A protein surface that mixes hydrophobic and charged side chains sets a binder two tasks: to cover the nonpolar groups closely, and to avoid burying the polar ones without partners. The target here, a YunG family protein from Bacillales (possibly a single domain of it), offers such a surface, built from helices and loops. The binder is a nanobody, numbered sequentially along its chain, as is the target. All structures and effects on binding described here come from calculation, not experiment.

Target sequence: MNNINHEKILKALFEAWSIESSSKWTVSNPASGQCGVTAIVIQEIFGGEIVRTKISDGAWHYYNEIHHRRYDFTESQFDVAPQYEDIRSTREEAFSDTNLDQYTYLIKSFKNALGMV

Starting nanobody: QVQLVESGGALVQPGGSLRLSCAASGFTSSILLARWYRQAPGKEREWVAGMIFSIDIASYEDSVKGRFTISRDDARNTVYLQMNSLKPEDTAVYYCNVYAVEHYWGQGTQVTVSS

Structure prediction before any mutation:
């Protein structure tokens, strides 16, 4: 079993997220609007699948499945955790939630926060 | 077991000060985000202050800016809200929220500002 370090990844994400990775970023909710761009960046670096579930406002919420384990690195944006359905998704579908500038910013800032540069 | 306990709420005169504490115990994960909320009778809970621990940045709701300060003591695993120049409008139950892999809430501490 290949275990990823959930806490280290979360810490690096809280450091990396900014208004540059989502227009909804705030100090009170840094993960807001980050789910698509974060799911893509995590899959790029750690592999696995992108999965999704429908949330209460009808929008899609994107997250990761790595070695058959669910990881929602942007769960902190919700007061109540989503009902996770783990529906298989794609990078293309998750990218509809973000853009090239946000992706380019986050992958660079996250790698830097992890000490990968 | 994980616990998050607020303390420091009291009855205070207008213009007074209080310091609220939010003591975390039993956590196995690092706190990444801390927030203070308040709820006045008959009103919705509203955000007051927040802090992202990894980058040491705080933010405040406009009506408390310059009067309230969020801070932390990592050695004691405790979050604080220093409240100065208190007004009757600050009367509420104050709640602490932290994120450490999951969200945790305290049960609240009552602040009453009255002559």
């Amino acid at each position: 079993m290949n275990n990823i370090n959930h806490e280290k990844i979360l810490k690096a994400l809280f450091e990396a997220w900014s208004i540059e990775s989502s227009s909804k970023w705030t100090v009170s909710n840094p993960a807001s609007g980050q789910c698509g761009v974060t799911a893509i960046v995590i899959q790029e670096i750690f592999g696995g699948e992108i999965v999704r579930t429908k949330i209460s406002d009808g929008a899609w919420h994107y997250y990761n499945e790595i070695h058959h384990r669910r990881y929602d690195f942007t769960e902190s944006q919700f007061d109540v955790a989503p009902q996770y359905e783990d529906i298989r998704s794609t990078r293309e579908e998750a990218f509809s939630d973000t853009n090239l500038d946000q992706y380019t910013y986050l992958i660079k800032s996250f790698k830097n926060a992890l000490g990968m540069v | 077991q994980v616990q998050l306990v607020e303390s420091g709420g009291a009855l205070v005169q207008p213009g007074g000060s209080l310091r609220l504490s939010c003591a975390a115990s039993g956590f196995t994960s690092s706190i990444l985000l801390a927030r203070w909320y308040r709820q006045a009778p008959g009103k919705e809970r509203e955000w007051v202050a927040g802090m992202i621990f990894s980058i040491d940045i705080a933010s405040y709701e406009d009506s408390v800016k310059g009067r309230f300060t969020i801070s932390r003591d990592d050695a004691r695993n405790t979050v604080y809200l220093q409240m100065n120049s208190l007004k009757p409008e600050d009367t509420a139950v104050y709640y602490c929220n932290v994120y450490a892999v999951e969200h945790y809430w305290g049960q609240g501490t009552q602040v009453t500002v009255s002559s």

In the starting model, L32 and L33 of CDR1, I52 of CDR2 and Y99 of CDR3 surround the target's helical F14. The binder's R35, W47 and S59 meet the target loop at V27 and S28, while its S29 and S54 hydrogen-bond to target E7 and the E15 backbone, respectively. Each round mutates the best design so far.

The first round tries G50I in CDR2, and the variant is predicted to be a far worse binder than the starting design. The glycine only grazes target V27, and with isoleucine no reliable binding arrangement emerges. There may be no room for a branched side chain here, so G50 stays.

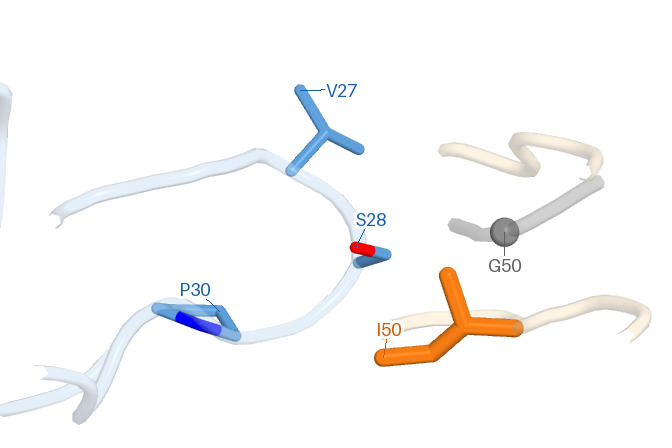
G50I near target V27, S28 and P30, with the old side chain in gray, the new one in orange and target residues in blue. Throughout, dashed lines are the polar contacts of just the one model drawn; the description keeps to bonds found in a majority of the models.

The next round combines S29K in CDR1 with Y99H and V101T in CDR3, and it would seem that predicted affinity ends up much lower. The lysine rests against target E7 without the serine's hydrogen bond. The histidine bonds to target E75 but leaves F14, while the threonine settles against target H6, E7 and L10. Uncovering F14 is a plausible cost, although no single mutation can be blamed. None is kept.

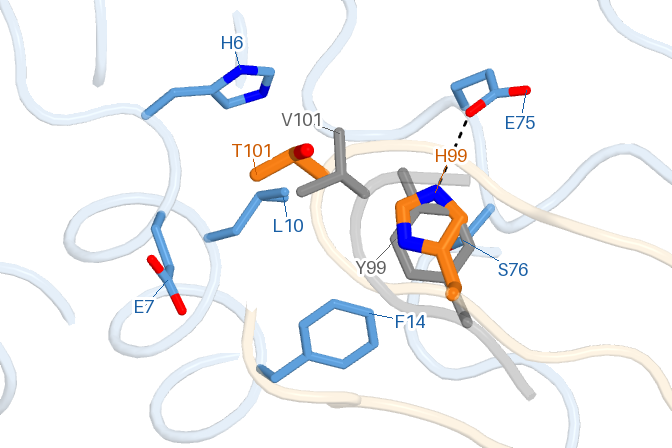
Y99H and V101T with target H6, E7, L10, F14, E75 and S76.

For F53L and A58T in CDR2 together with Y99W, the computed effect on binding is a reduction. Binder position 53 has no stable contact with either side chain, and position 58 stays at the fringe of target V27. The tryptophan preserves the tyrosine's packing on target F14 and S76 and adds E75. These contacts do not explain the decline, and the starting design remains the best so far.

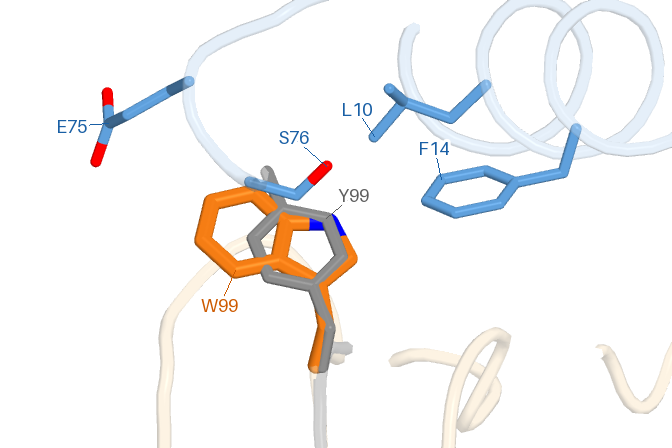
Y99W with target L10, F14, E75 and S76.

L33W, in CDR1, is expected to make the binder far superior to the best design so far. The leucine touches target F14 and P30. The tryptophan keeps both, extends to target S28, N29 and S76, and hydrogen-bonds to the backbone of V27. Its broad indole ring probably fills space between helix and loop, while the ring NH suits an exposed backbone carbonyl. The binder's S30 also gains a hydrogen bond to target E7. W33 is carried forward.

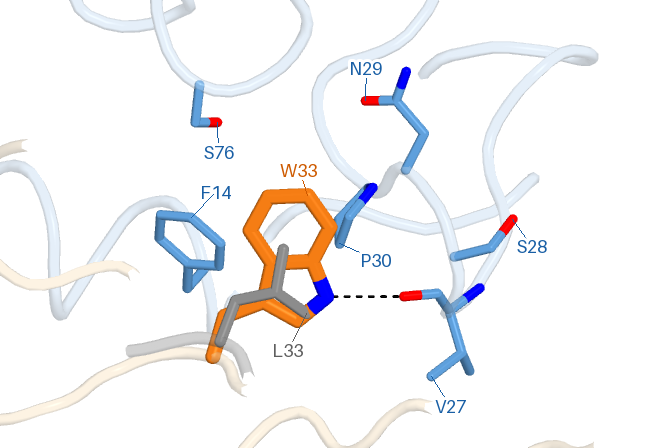
L33W with target F14, V27, S28, N29, P30 and S76.

The I57R variant, altered in CDR2, looks like a better binder in the predictions. The isoleucine skims target V27, and the arginine lies just as loosely near W25 and V27. Arginine may suit a partly exposed position, but no new bond accounts for the gain. R57 is retained.

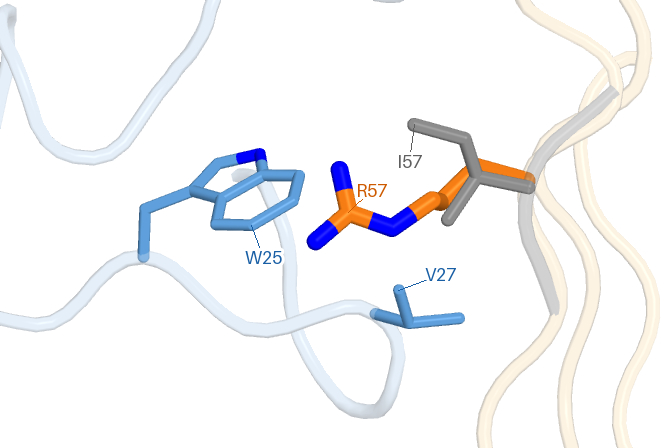
I57R near target W25 and V27.

Together, W33T, S54K and Y99F appear to leave modelled affinity much lower. Of the tryptophan's contacts, the threonine retains only target F14. The lysine exchanges a hydrogen bond to the target's E15 backbone for a salt bridge with its side chain. The phenylalanine packs much as before but lacks the hydroxyl that, in the best design so far, bonds to target E75. Losing the indole probably matters, though it is not tested alone here, and the set is discarded.

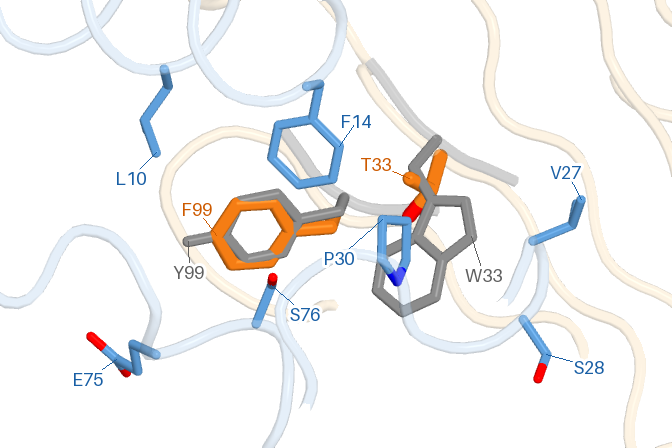
W33T and Y99F with target L10, F14, V27, S28, P30, E75 and S76.

The predicted effect of S30E, in CDR1, is neutral. The serine's backbone hydrogen bond to target E7 gives way to packing and a salt bridge with target K11. An exposed ion pair may do little more than repay the cost of displacing water, and the mutation is not adopted in this round.

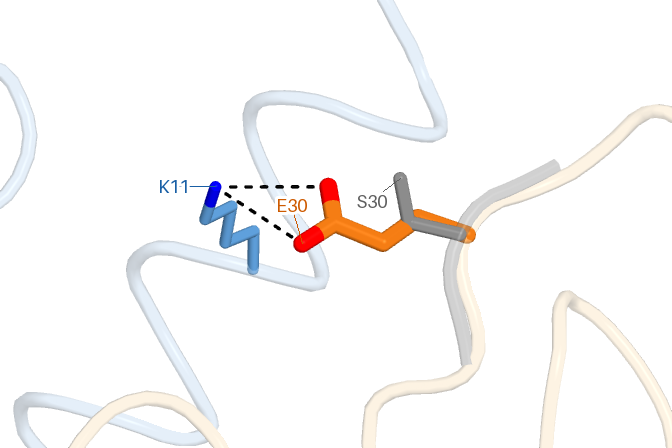
S30E beside target K11.

With V101M, the binder is expected to be on par with the best design so far. The valine contacts target L10, and the longer methionine also reaches H6 and E7. Extra contact at this polar edge apparently adds little, and valine stays for now.

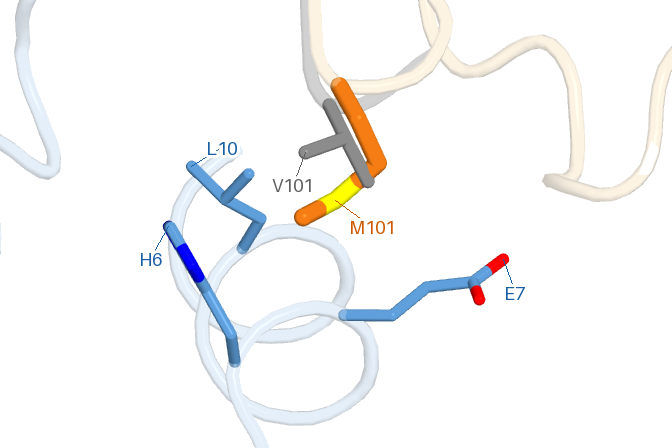
V101M with target H6, E7 and L10.

The variant carrying M51V, I52M and S54G, all in CDR2, is modelled as a far worse binder. Beforehand, M51 is marginal to the interface, I52 packs against target F14, W25, V27 and P30, and S54 bonds to the E15 backbone. Afterwards the complex cannot be placed with confidence. Altered packing or a looser loop could be responsible, and all three are dropped.

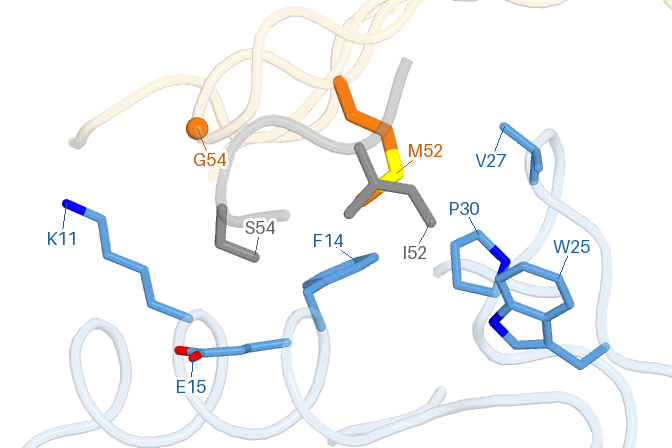
I52M and S54G with target K11, F14, E15, W25, V27 and P30.

Combining L32Y, G50F and I52V seems to lower predicted affinity sharply. The binder's L32 ordinarily lies across target L10, K11 and F14, with I52 covering F14 and the adjoining loop, but this variant has no dependable pose. The result agrees with the suspected crowding at position 50, although the other two mutations may contribute. The design is left unchanged.

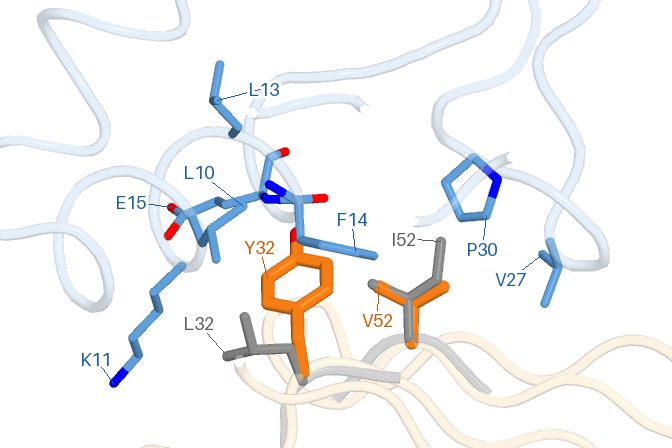
L32Y and I52V, laid onto the earlier design's pose, with target L10, K11, L13, F14, E15, V27 and P30.

For I52L alone, the computed effect on binding is a large reduction. Leucine still touches target F14, V27 and P30 but loses W25. The binder's W33 also loses its hydrogen bond to target V27 and its packing on S28 and N29, despite new contacts from binder S54 and I55. Since the two side chains are isomers, the likely cause is shape: isoleucine's branching may help seat the tryptophan against the loop. I52 is kept.

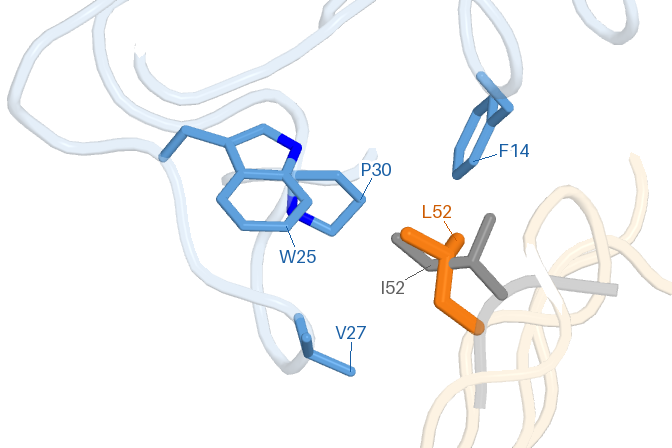
I52L with target F14, W25, V27 and P30.

I52A is predicted to make the binder far inferior to the best design so far. Alanine gives up the isoleucine's packing and only brushes target V27, and binder W33 loses the same loop contacts as with leucine. New polar contacts from binder R35 and Y37 to target D79 evidently do not compensate. This supports the inference that positions 52 and 33 work together, and isoleucine again stays.

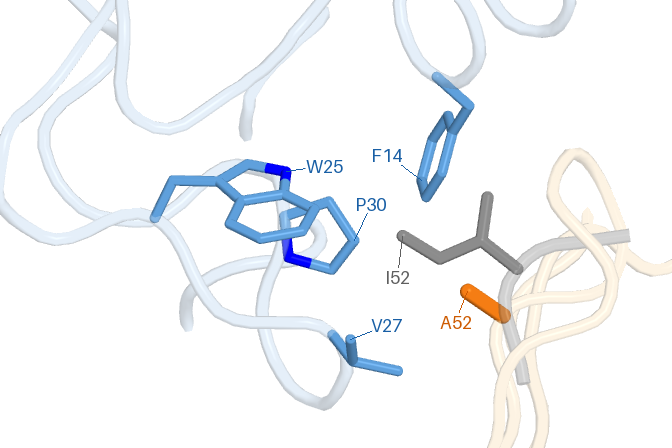
I52A with target F14, W25, V27 and P30.

The W33S variant looks like a worse binder in the calculations. Serine contacts target F14 alone, abandoning V27 through P30 as well as S76, and binder S30 loses its backbone bond to target E7. As with threonine, a small hydroxyl side chain seems unable to span helix and loop. W33 remains.

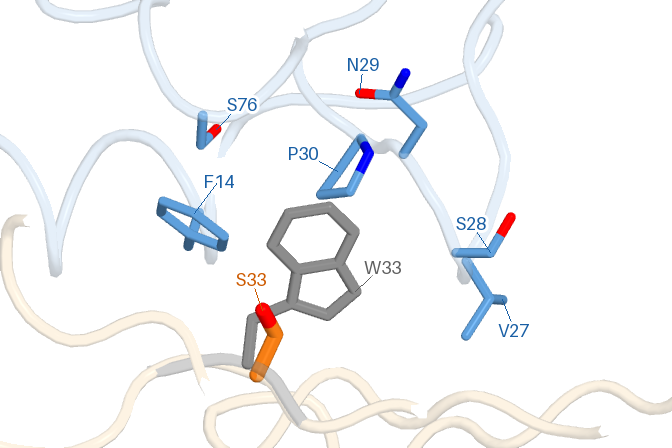
W33S with target F14, V27, S28, N29, P30 and S76.

Applied together, S30E, S54P and V101M would seem to leave predicted affinity higher. The glutamate forms its salt bridge with target K11 and this time keeps the backbone bond to E7, though the two acidic side chains lie close. The methionine again covers target H6, E7 and L10. The proline trades the serine's bond to the E15 backbone for packing on target F14 as well as E15, and may stiffen CDR2. Because S30E and V101M are each neutral alone, proline is a plausible source of the gain, but it is not isolated and the three may cooperate. All are carried forward.

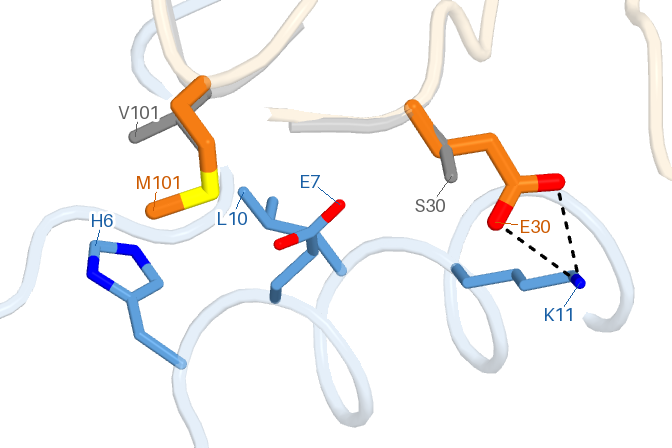
V101M and S30E with target H6, E7, L10 and K11.

The modelled effect of M51R, judged against this updated design, is neutral. Methionine and arginine alike make only glancing contact with target V27, so the added charge probably lies away from the interface. It is not adopted.

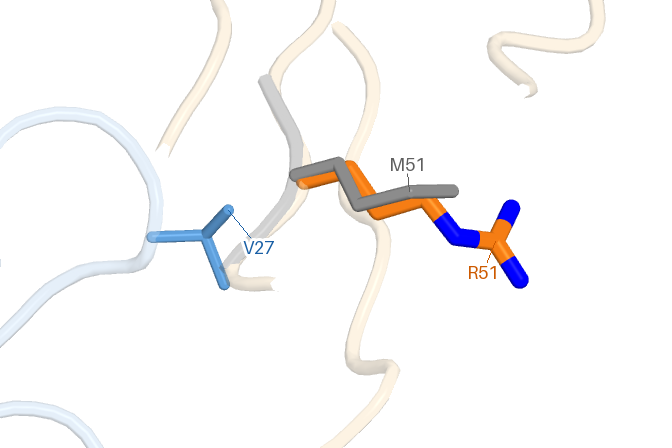
M51R near target V27.

M51Y is likewise expected to leave the binder level with the best design so far. The aromatic ring engages target V27 no more than methionine does, which suggests that this side chain has little part in recognition. M51 stays.

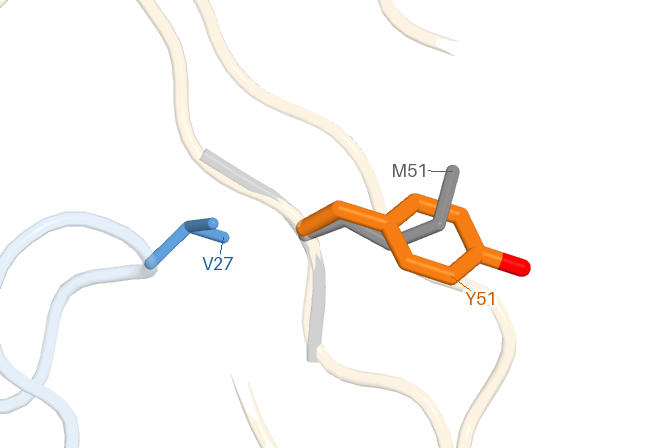
M51Y near target V27.

The S29N variant is predicted to be neither a better nor a worse binder. By this stage the binder's S29 has only faint contact with target E7, whereas asparagine packs against it and forms a hydrogen bond. That peripheral bond may simply replace one to water, and the serine is retained.

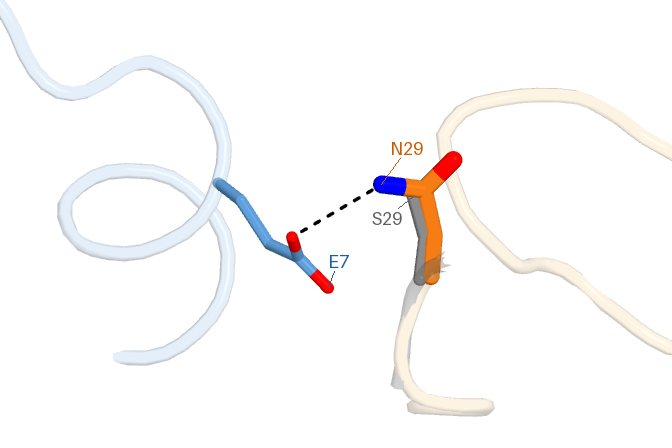
S29N beside target E7.

The best design overall carries S30E, L33W, S54P, I57R and V101M. It has a confidently modelled interface and is predicted to bind far better than the starting nanobody.

Final nanobody: QVQLVESGGALVQPGGSLRLSCAASGFTSEILWARWYRQAPGKEREWVAGMIFPIDRASYEDSVKGRFTISRDDARNTVYLQMNSLKPEDTAVYYCNVYAMEHYWGQGTQVTVSS

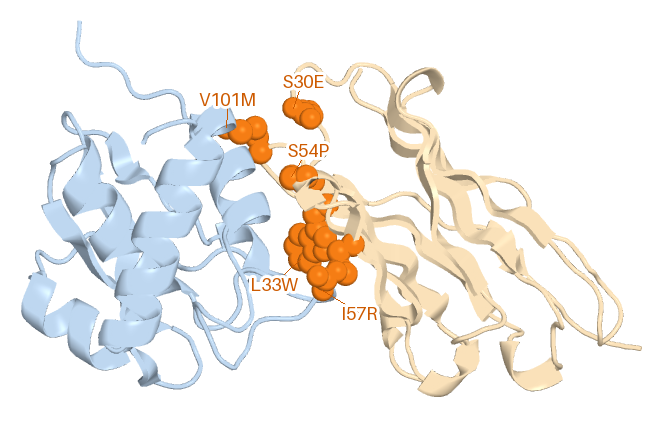
The whole final complex, with the target in pale blue, the binder in pale orange and the side chains that differ from the start as orange spheres.

For this target, the predictions favor close coverage of F14 and the loop from W25 to P30. Binder positions 33 and 52 carry that coverage: the first calls for tryptophan, with its broad ring and hydrogen-bond donor, and the second for isoleucine, which even leucine cannot replace. The binder's L32 and Y99 complete the packing around F14, though neither is tested alone, and its R35, W47, S59 and H103 hold the flanks at target V27, S28 and S76. Arginine is favored at binder position 57, as is proline at 54 in company with E30 and M101.

The predictions argue against bulk at binder position 50, small side chains at 33 and a change of shape at 52. Position 51 tolerates quite different large side chains. Added contacts with the target's polar rim at H6, E7 and K11 bring no computed gain when tried singly, and new salt bridges do not rescue the designs that lose the central packing.